Student: The target is bacterial 4-diphosphocytidyl-2-C-methyl-D-erythritol kinase.

Target sequence: MKEIVISSYSKINLILNILDRHEDGYHEIETIMQSINLADKVTISEEDKEEIKIECNNPQVPVHNRSLAYKSAEKILKKYKVGRGVKIKIDKNIPIAGGMAGGSANSAAILVGINRIFNLNLSNEDLREIGEELGMDIPFCIQNGTALALHKGEKIVHLPPITPPLWIIVINPGFKISTQWAYNNIDLRKTKKGRNNTEAMLVALKRGISGEIAKNLFNSFEELIIEKYPEVGRIKDKLVDAGALGTLMSGSGPTVFGIMQNKEEALKVYEKLKQQYKLIWLVHTI

Starting minibinder: MRVTVPLPGGNELVIKASIKNEKKRRRFMDFIEWLRQRAAELDDDDEDAIERLAEVAEVILDSFFEGDDDDGDDEVEVTLRKRKR

Predicted structure:
Amino acid sequence: MKEIVISSYSKINLILNILDRHEDGYHEIETIMQSINLADKVTISEEDKEEIKIECNNPQVPVHNRSLAYKSAEKILKKYKVGRGVKIKIDKNIPIAGGMAGGSANSAAILVGINRIFNLNLSNEDLREIGEELGMDIPFCIQNGTALALHKGEKIVHLPPITPPLWIIVINPGFKISTQWAYNNIDLRKTKKGRNNTEAMLVALKRGISGEIAKNLFNSFEELIIEKYPEVGRIKDKLVDAGALGTLMSGSGPTVFGIMQNKEEALKVYEKLKQQYKLIWLVHTI
Amino acid sequence: MRVTVPLPGGNELVIKASIKNEKKRRRFMDFIEWLRQRAAELDDDDEDAIERLAEVAEVILDSFFEGDDDDGDDEVEVTLRKRKR
């Protein structure tokens, strides 16, 4: 039987502006999303029976028929009348509810993998359209890389990769933050200042200068989240004290990242801080 | 096609594009709408912000044509037109 392995990359937000609230309860967003090489492994195998089987090495990840992973497989298999089933194994490495889109990345990997294993010959744009029906963060995860994302996150403008890659320390404090709670509690008056950061970041990304990119980091959620969860602020301070050029919380948190000068500095900081933080990674942009 | 993004002070961005793929054209138009919104937020007397937005437009629109797609016919040109007296 055919089997395929897809890397399911996490993302960070270099910019996250939370703007006006739509009538349907969603906020208009303006974000720059960046894939990093901290990834889950998604293994997809063909099954003779028309059945979807999902397993995960982390019991906190839902695998039932209402889960995002299940719905993702079901949607593409049904839409293209594949008539066969799949077994999906998720080896989870991305922090759950950590602001890094791990679940959406798994959904995207499932769509990509099913497209490949059954030779459906769907384009990335076809896959993004399916992903949009499942979740607003999924379209970015189809192609990964660097992108400006607008509206609810599904209007993607892909950018050239950051060259040379950024070297990044990622730290997760081990607790979860509900994205819905964060949106319901944000003070929109504070979002106005981040829009100039978006323009400056787009220019900095073209130049590929790590210090300029680090200088323009912005996240509308950060003030709210640090007030309620001061550990996020302490992690930022630790990264700055250790030599990060700039730090930011990713998404609605609580994961924090620090942009490092280069690989050698990133390694030194990682070795120093891994004694203090259980959930810490040395990564780079892709 | 030709798209105009008005800027403060009678200035404008003129974007000329030939994009055959319908889905790529839709993403292009989503970005044009974003540009229009950002342009409307600019102050009349901030020439640096106007030029920066033009630079941003060039960076982003060049990205629509990156890759190995068979889009050799697709073209985009961005021009900042300043009002003169």

Tutor: However plausible they seem, the structures and binding effects here are all computed, not measured.

Student: What does the binder mutation D68E do?

Tutor: Predicted affinity is about the same. Neither aspartate nor the longer glutamate keeps a lasting contact with the target from this loop position. The starting design remains our baseline, the best design so far.

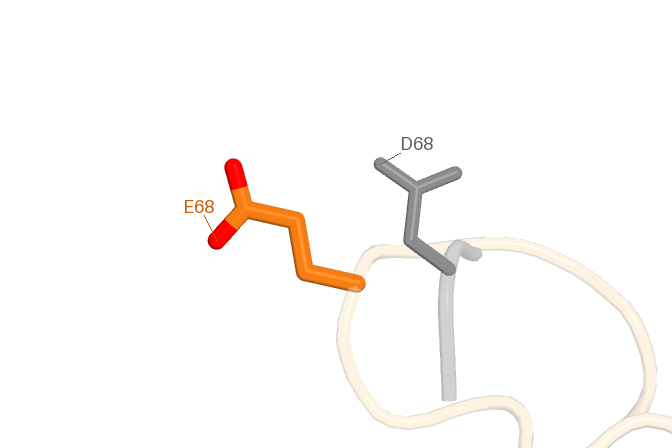
D68E, with the old side chain gray and the new one orange; target residues, blue when present, are too distant to appear. These views use one predicted model apiece and draw its polar contacts as dashes; only those that persist from model to model count as bonds in the text.

Student: And R52L, in the second helix?

Tutor: Computed binding holds level. Arginine only grazes the target's E199 and V203, while leucine rests against both. That brings no net benefit, perhaps because the binder's R38 stops packing against E199. The mutation is not kept.

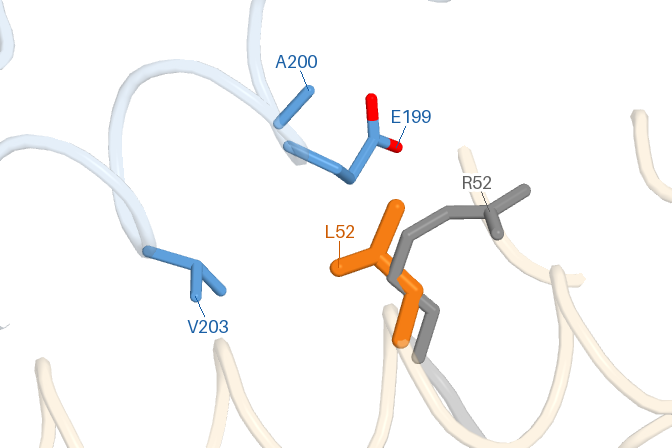
R52L beside target residues E199, A200 and V203.

Student: What about E66M?

Tutor: It makes little difference to predicted affinity. The loop glutamate just brushes the target's P160, and methionine finds no regular partner for its nonpolar side chain.

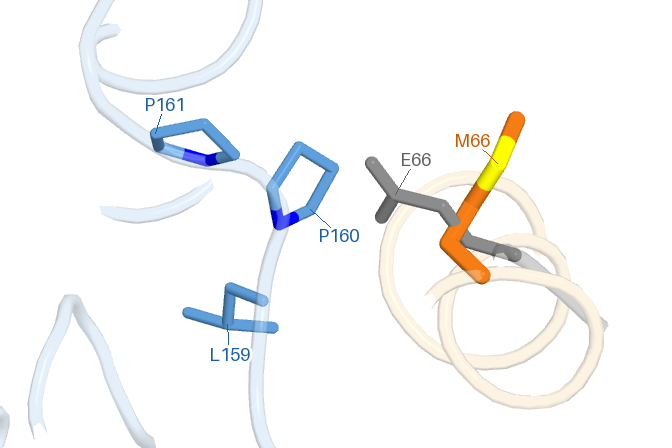
E66M with the target's L159, P160 and P161.

Student: How does R27F fare in the first helix?

Tutor: It is predicted to destabilize the complex. Arginine forms a salt bridge with the target's E125, despite lying near the target's like-charged R128. Phenylalanine gives up that pairing and only skims target I156, apparently a poor exchange.

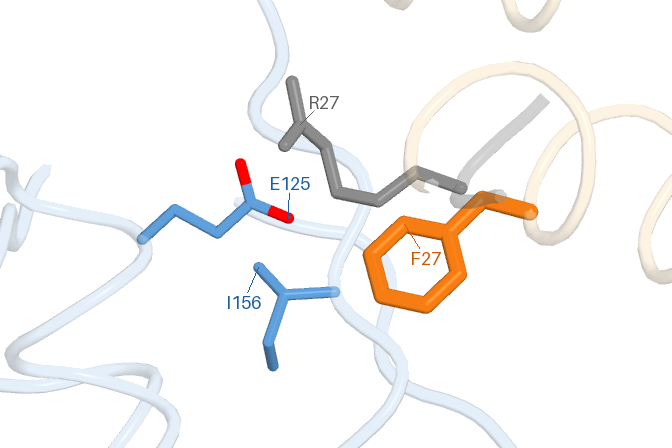
R27F near E125 and I156 of the target.

Student: What happens with I32V?

Tutor: Computed binding goes up, and this variant becomes the baseline. The mutation trims one carbon from a first-helix side chain. Neither isoleucine nor valine consistently touches the target, so the contacts don't explain the gain.

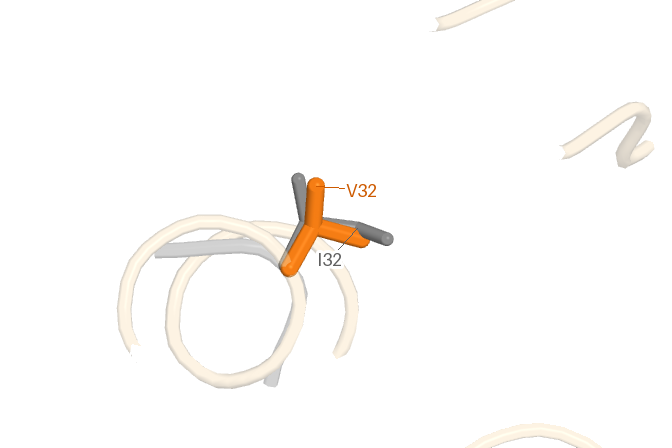
I32V, with no target residue near enough to draw.

Student: With V32 in place, what does F64Q do?

Tutor: Predicted affinity is lower. This second-helix phenylalanine lies against the target's V157. Glutamine keeps that contact and adds a hydrogen bond to the backbone of target H158. However, the binder's R27 loses its hydrogen bond to the target's I156 backbone, and binder F31 leaves target L150 and K155. Those losses may outweigh the new bond.

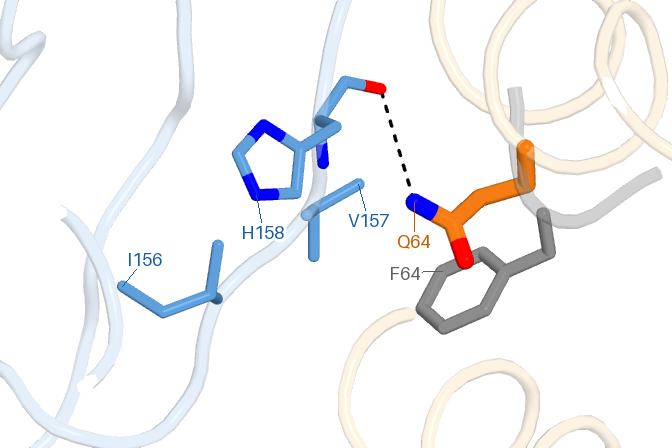
F64Q alongside target residues I156, V157 and H158.

Student: And reversing a loop charge with D69K?

Tutor: Computed binding goes down. Aspartate forms a salt bridge with the target's R128, whereas lysine has no lasting target contact. The cause could be the missing bridge or the arrival of a positive charge in a loop near that arginine.

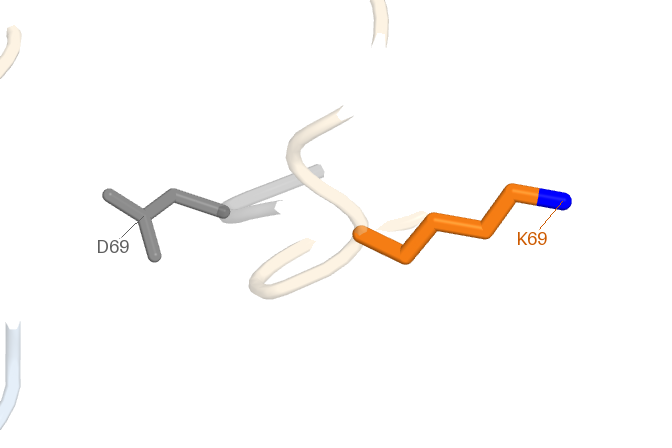
D69K, with no target residue within drawing range.

Student: What comes of V56L?

Tutor: Predicted affinity is much lower. Valine sits on the second helix against the target's E199 and L202, and leucine reaches V203 as well. Some contacts form elsewhere too, but the binder's F31 loses target L150, K155 and I156. The extra bulk probably changes how the two helices settle onto the target.

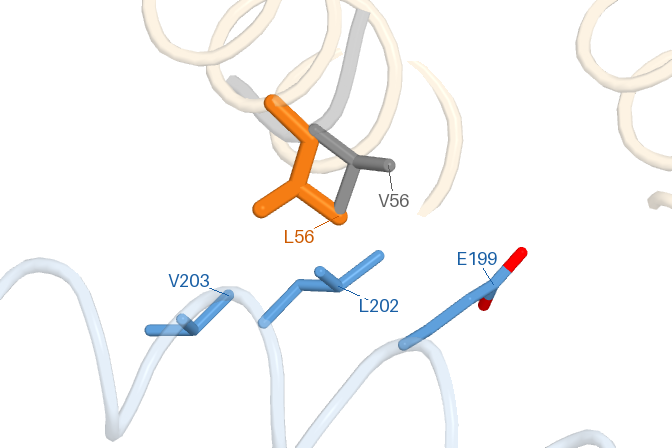
V56L with the target's E199, L202 and V203.

Student: How about F64Y?

Tutor: The mutation is predicted to destabilize the complex. Tyrosine still lies against target V157, but its hydroxyl gains no hydrogen bond to the target, and binder F31 again loses part of its packing. Together with glutamine, this suggests that the position prefers a wholly nonpolar side chain.

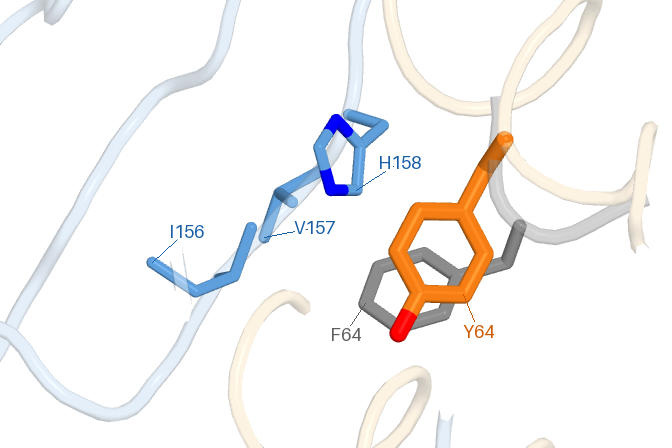
F64Y next to I156, V157 and H158 of the target.

Student: What does R38I do in the first helix?

Tutor: Computed binding goes down sharply. Arginine forms a salt bridge with the target's E199, hydrogen-bonds to the backbone of target R195, and packs against both, despite sharing R195's charge. Isoleucine retains only the packing against E199, so the lost polar interactions are the likely cost.

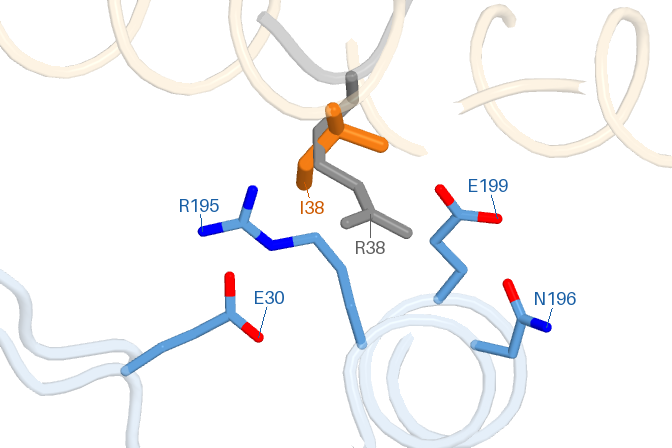
R38I among target residues E30, R195, N196 and E199.

Student: And F31E, on the same helix?

Tutor: It is predicted to destabilize the complex severely. In the baseline, the ring nestles among L148, L150, K155, I156 and V157 on the target's strands. Glutamate keeps only V157. It probably both covers this largely hydrophobic patch poorly and pays a price for taking its charge out of water.

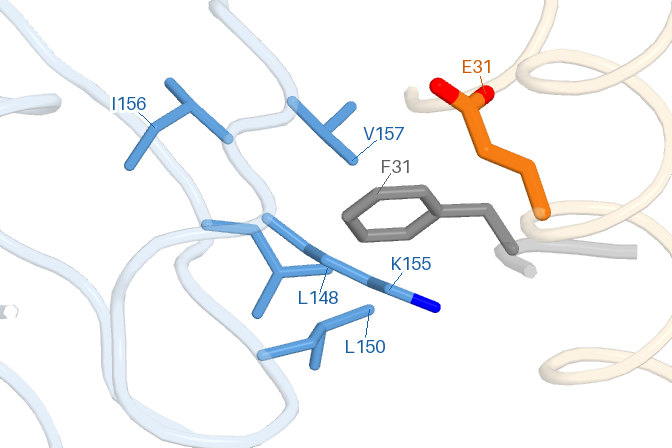
F31E with the target's L148, L150, K155, I156 and V157.

Student: How does D69N compare with the baseline?

Tutor: Predicted affinity is essentially unchanged, so D69 stays. Asparagine loses the salt bridge to target R128 and only grazes target H158. The bridge therefore seems dispensable, which points to the added positive charge as the likelier problem with lysine.

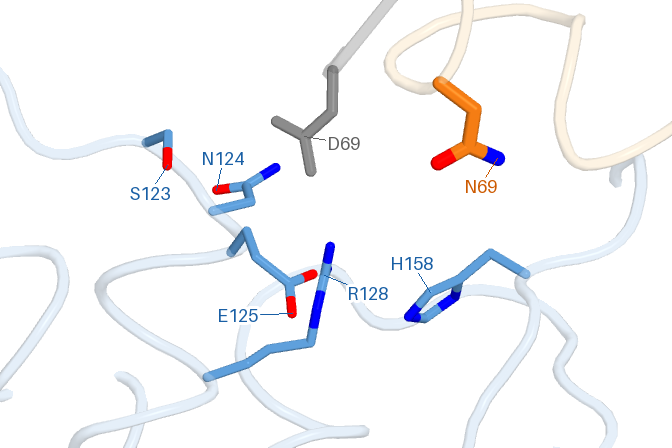
D69N near target residues S123, N124, E125, R128 and H158.

Student: What about R27N?

Tutor: Computed binding goes down. The short asparagine makes only glancing contact with the target's I156 and V157, losing both the salt bridge to target E125 and the hydrogen bond to the I156 backbone. With an aromatic and a polar replacement both falling short, arginine's reach and charge appear to matter.

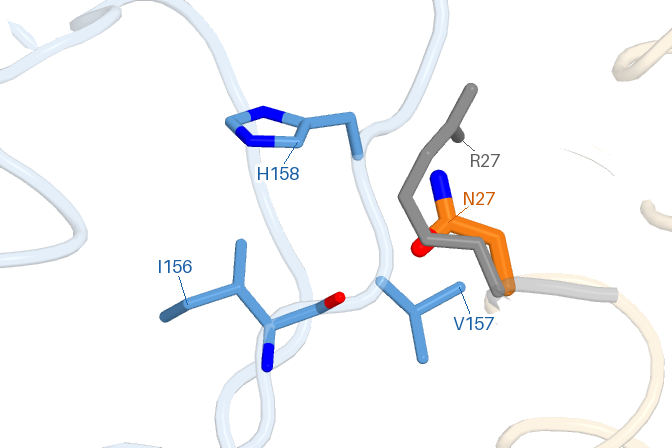
R27N beside the target's I156, V157 and H158.

Student: And R38L?

Tutor: Predicted affinity is far lower. The variant cannot be placed reliably on the target, so its contacts are unknown. Like isoleucine, leucine can supply neither the salt bridge to target E199 nor the hydrogen bond to target R195, a plausible reason for both results.

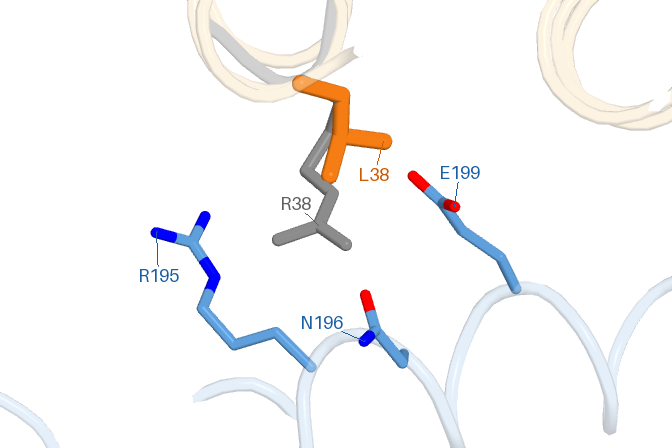
R38L overlaid on the baseline's pose, with target R195, N196 and E199.

Student: What is the effect of W34T?

Tutor: Computed binding goes down steeply. This first-helix tryptophan rests against the target's E30 and L150 and hydrogen-bonds to that glutamate. No dependable bound arrangement emerges for threonine, which is presumably too small to combine broad packing with the same bond.

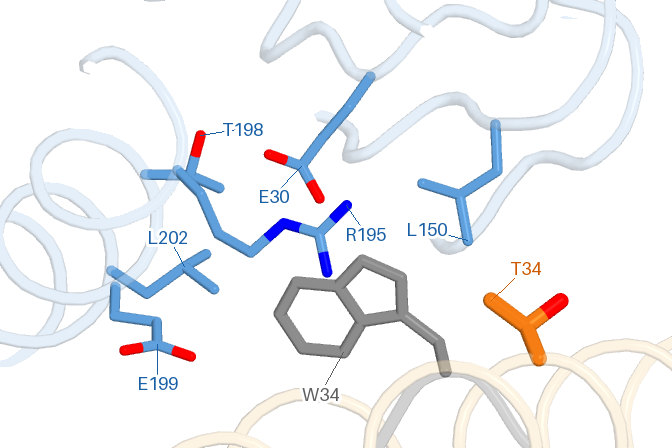
W34T with target residues E30, L150, R195, T198, E199 and L202.

Student: How does I60Y do in the second helix?

Tutor: It is predicted to destabilize the complex greatly. Isoleucine fits against the target's L148 and L202. Tyrosine trades L148 for target L159 and P160 and hydrogen-bonds to the L202 backbone. Meanwhile, binder R27 loses its bond to target I156, and binder F31 loses target L150 and K155. As with V56L, a larger side chain seems to gain local contacts at the first helix's expense.

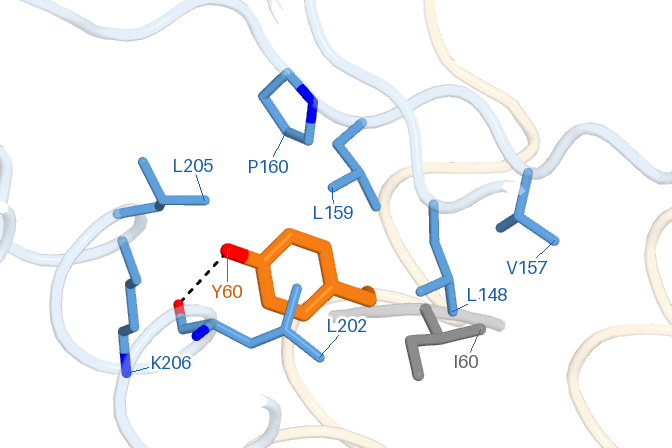
I60Y amid target residues including L148, L159, P160 and L202.

Student: And its neighbor, with V59I?

Tutor: Predicted affinity is higher, and the mutation is kept. Valine touches the target's K206, while isoleucine reaches both K206 and V203 on that target helix. The added hydrophobic contact may account for the gain, even though the binder's E55 loses its packing and salt bridge with K206.

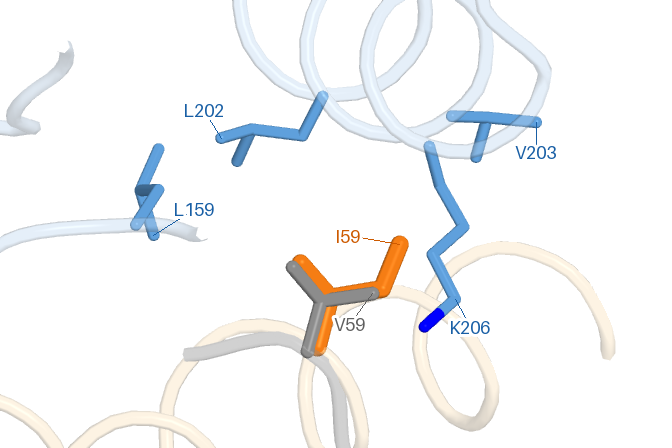
V59I with the target's L159, L202, V203 and K206.

Student: Which design comes out best overall?

Tutor: The I32V/V59I variant, whose predicted affinity is much higher than the starting design's and whose interface is modelled with confidence.

Its sequence: MRVTVPLPGGNELVIKASIKNEKKRRRFMDFVEWLRQRAAELDDDDEDAIERLAEVAEIILDSFFEGDDDDGDDEVEVTLRKRKR

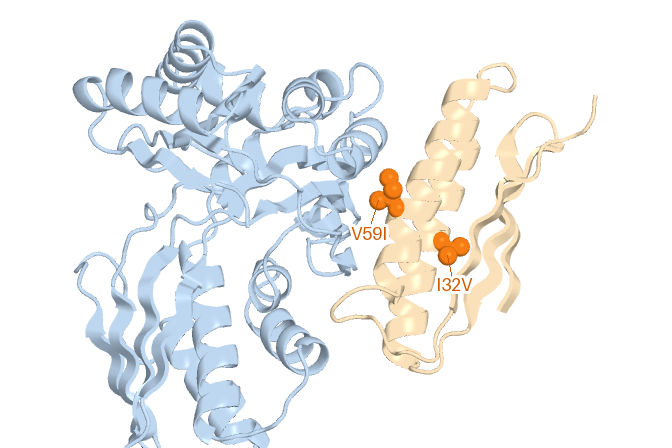
The whole complex, with the target pale blue, the binder pale orange and the I32V/V59I side chains as orange spheres.

Student: So what does this target want from a binder?

Tutor: On the binder's first helix, the predictions favor aromatic side chains flanked by arginines. F31 covers the target's strand patch around L148, L150 and V157, while W34 combines packing with a hydrogen bond to target E30. The binder's R27 pairs with target E125, and its R38 with target E199 and, in the final design, E30. Valine is preferred to isoleucine at 32, for reasons the contacts leave open.

On the second helix, they favor nonpolar side chains of closely matched size: valine at 56 and isoleucine at 60 against target L202, isoleucine at 59 against target V203 and K206, and phenylalanine at 64 against target V157. The mutations tried at binder positions 52, 66 and 68 make little difference.

The predictions argue against replacing the arginines at 27 and 38, putting a negative charge at 31, shrinking 34, enlarging 56 or 60, adding polarity at 64, or making 69 positive. They also give no advantage to new contacts that come with a loss of the binder's F31 packing on the target's strands.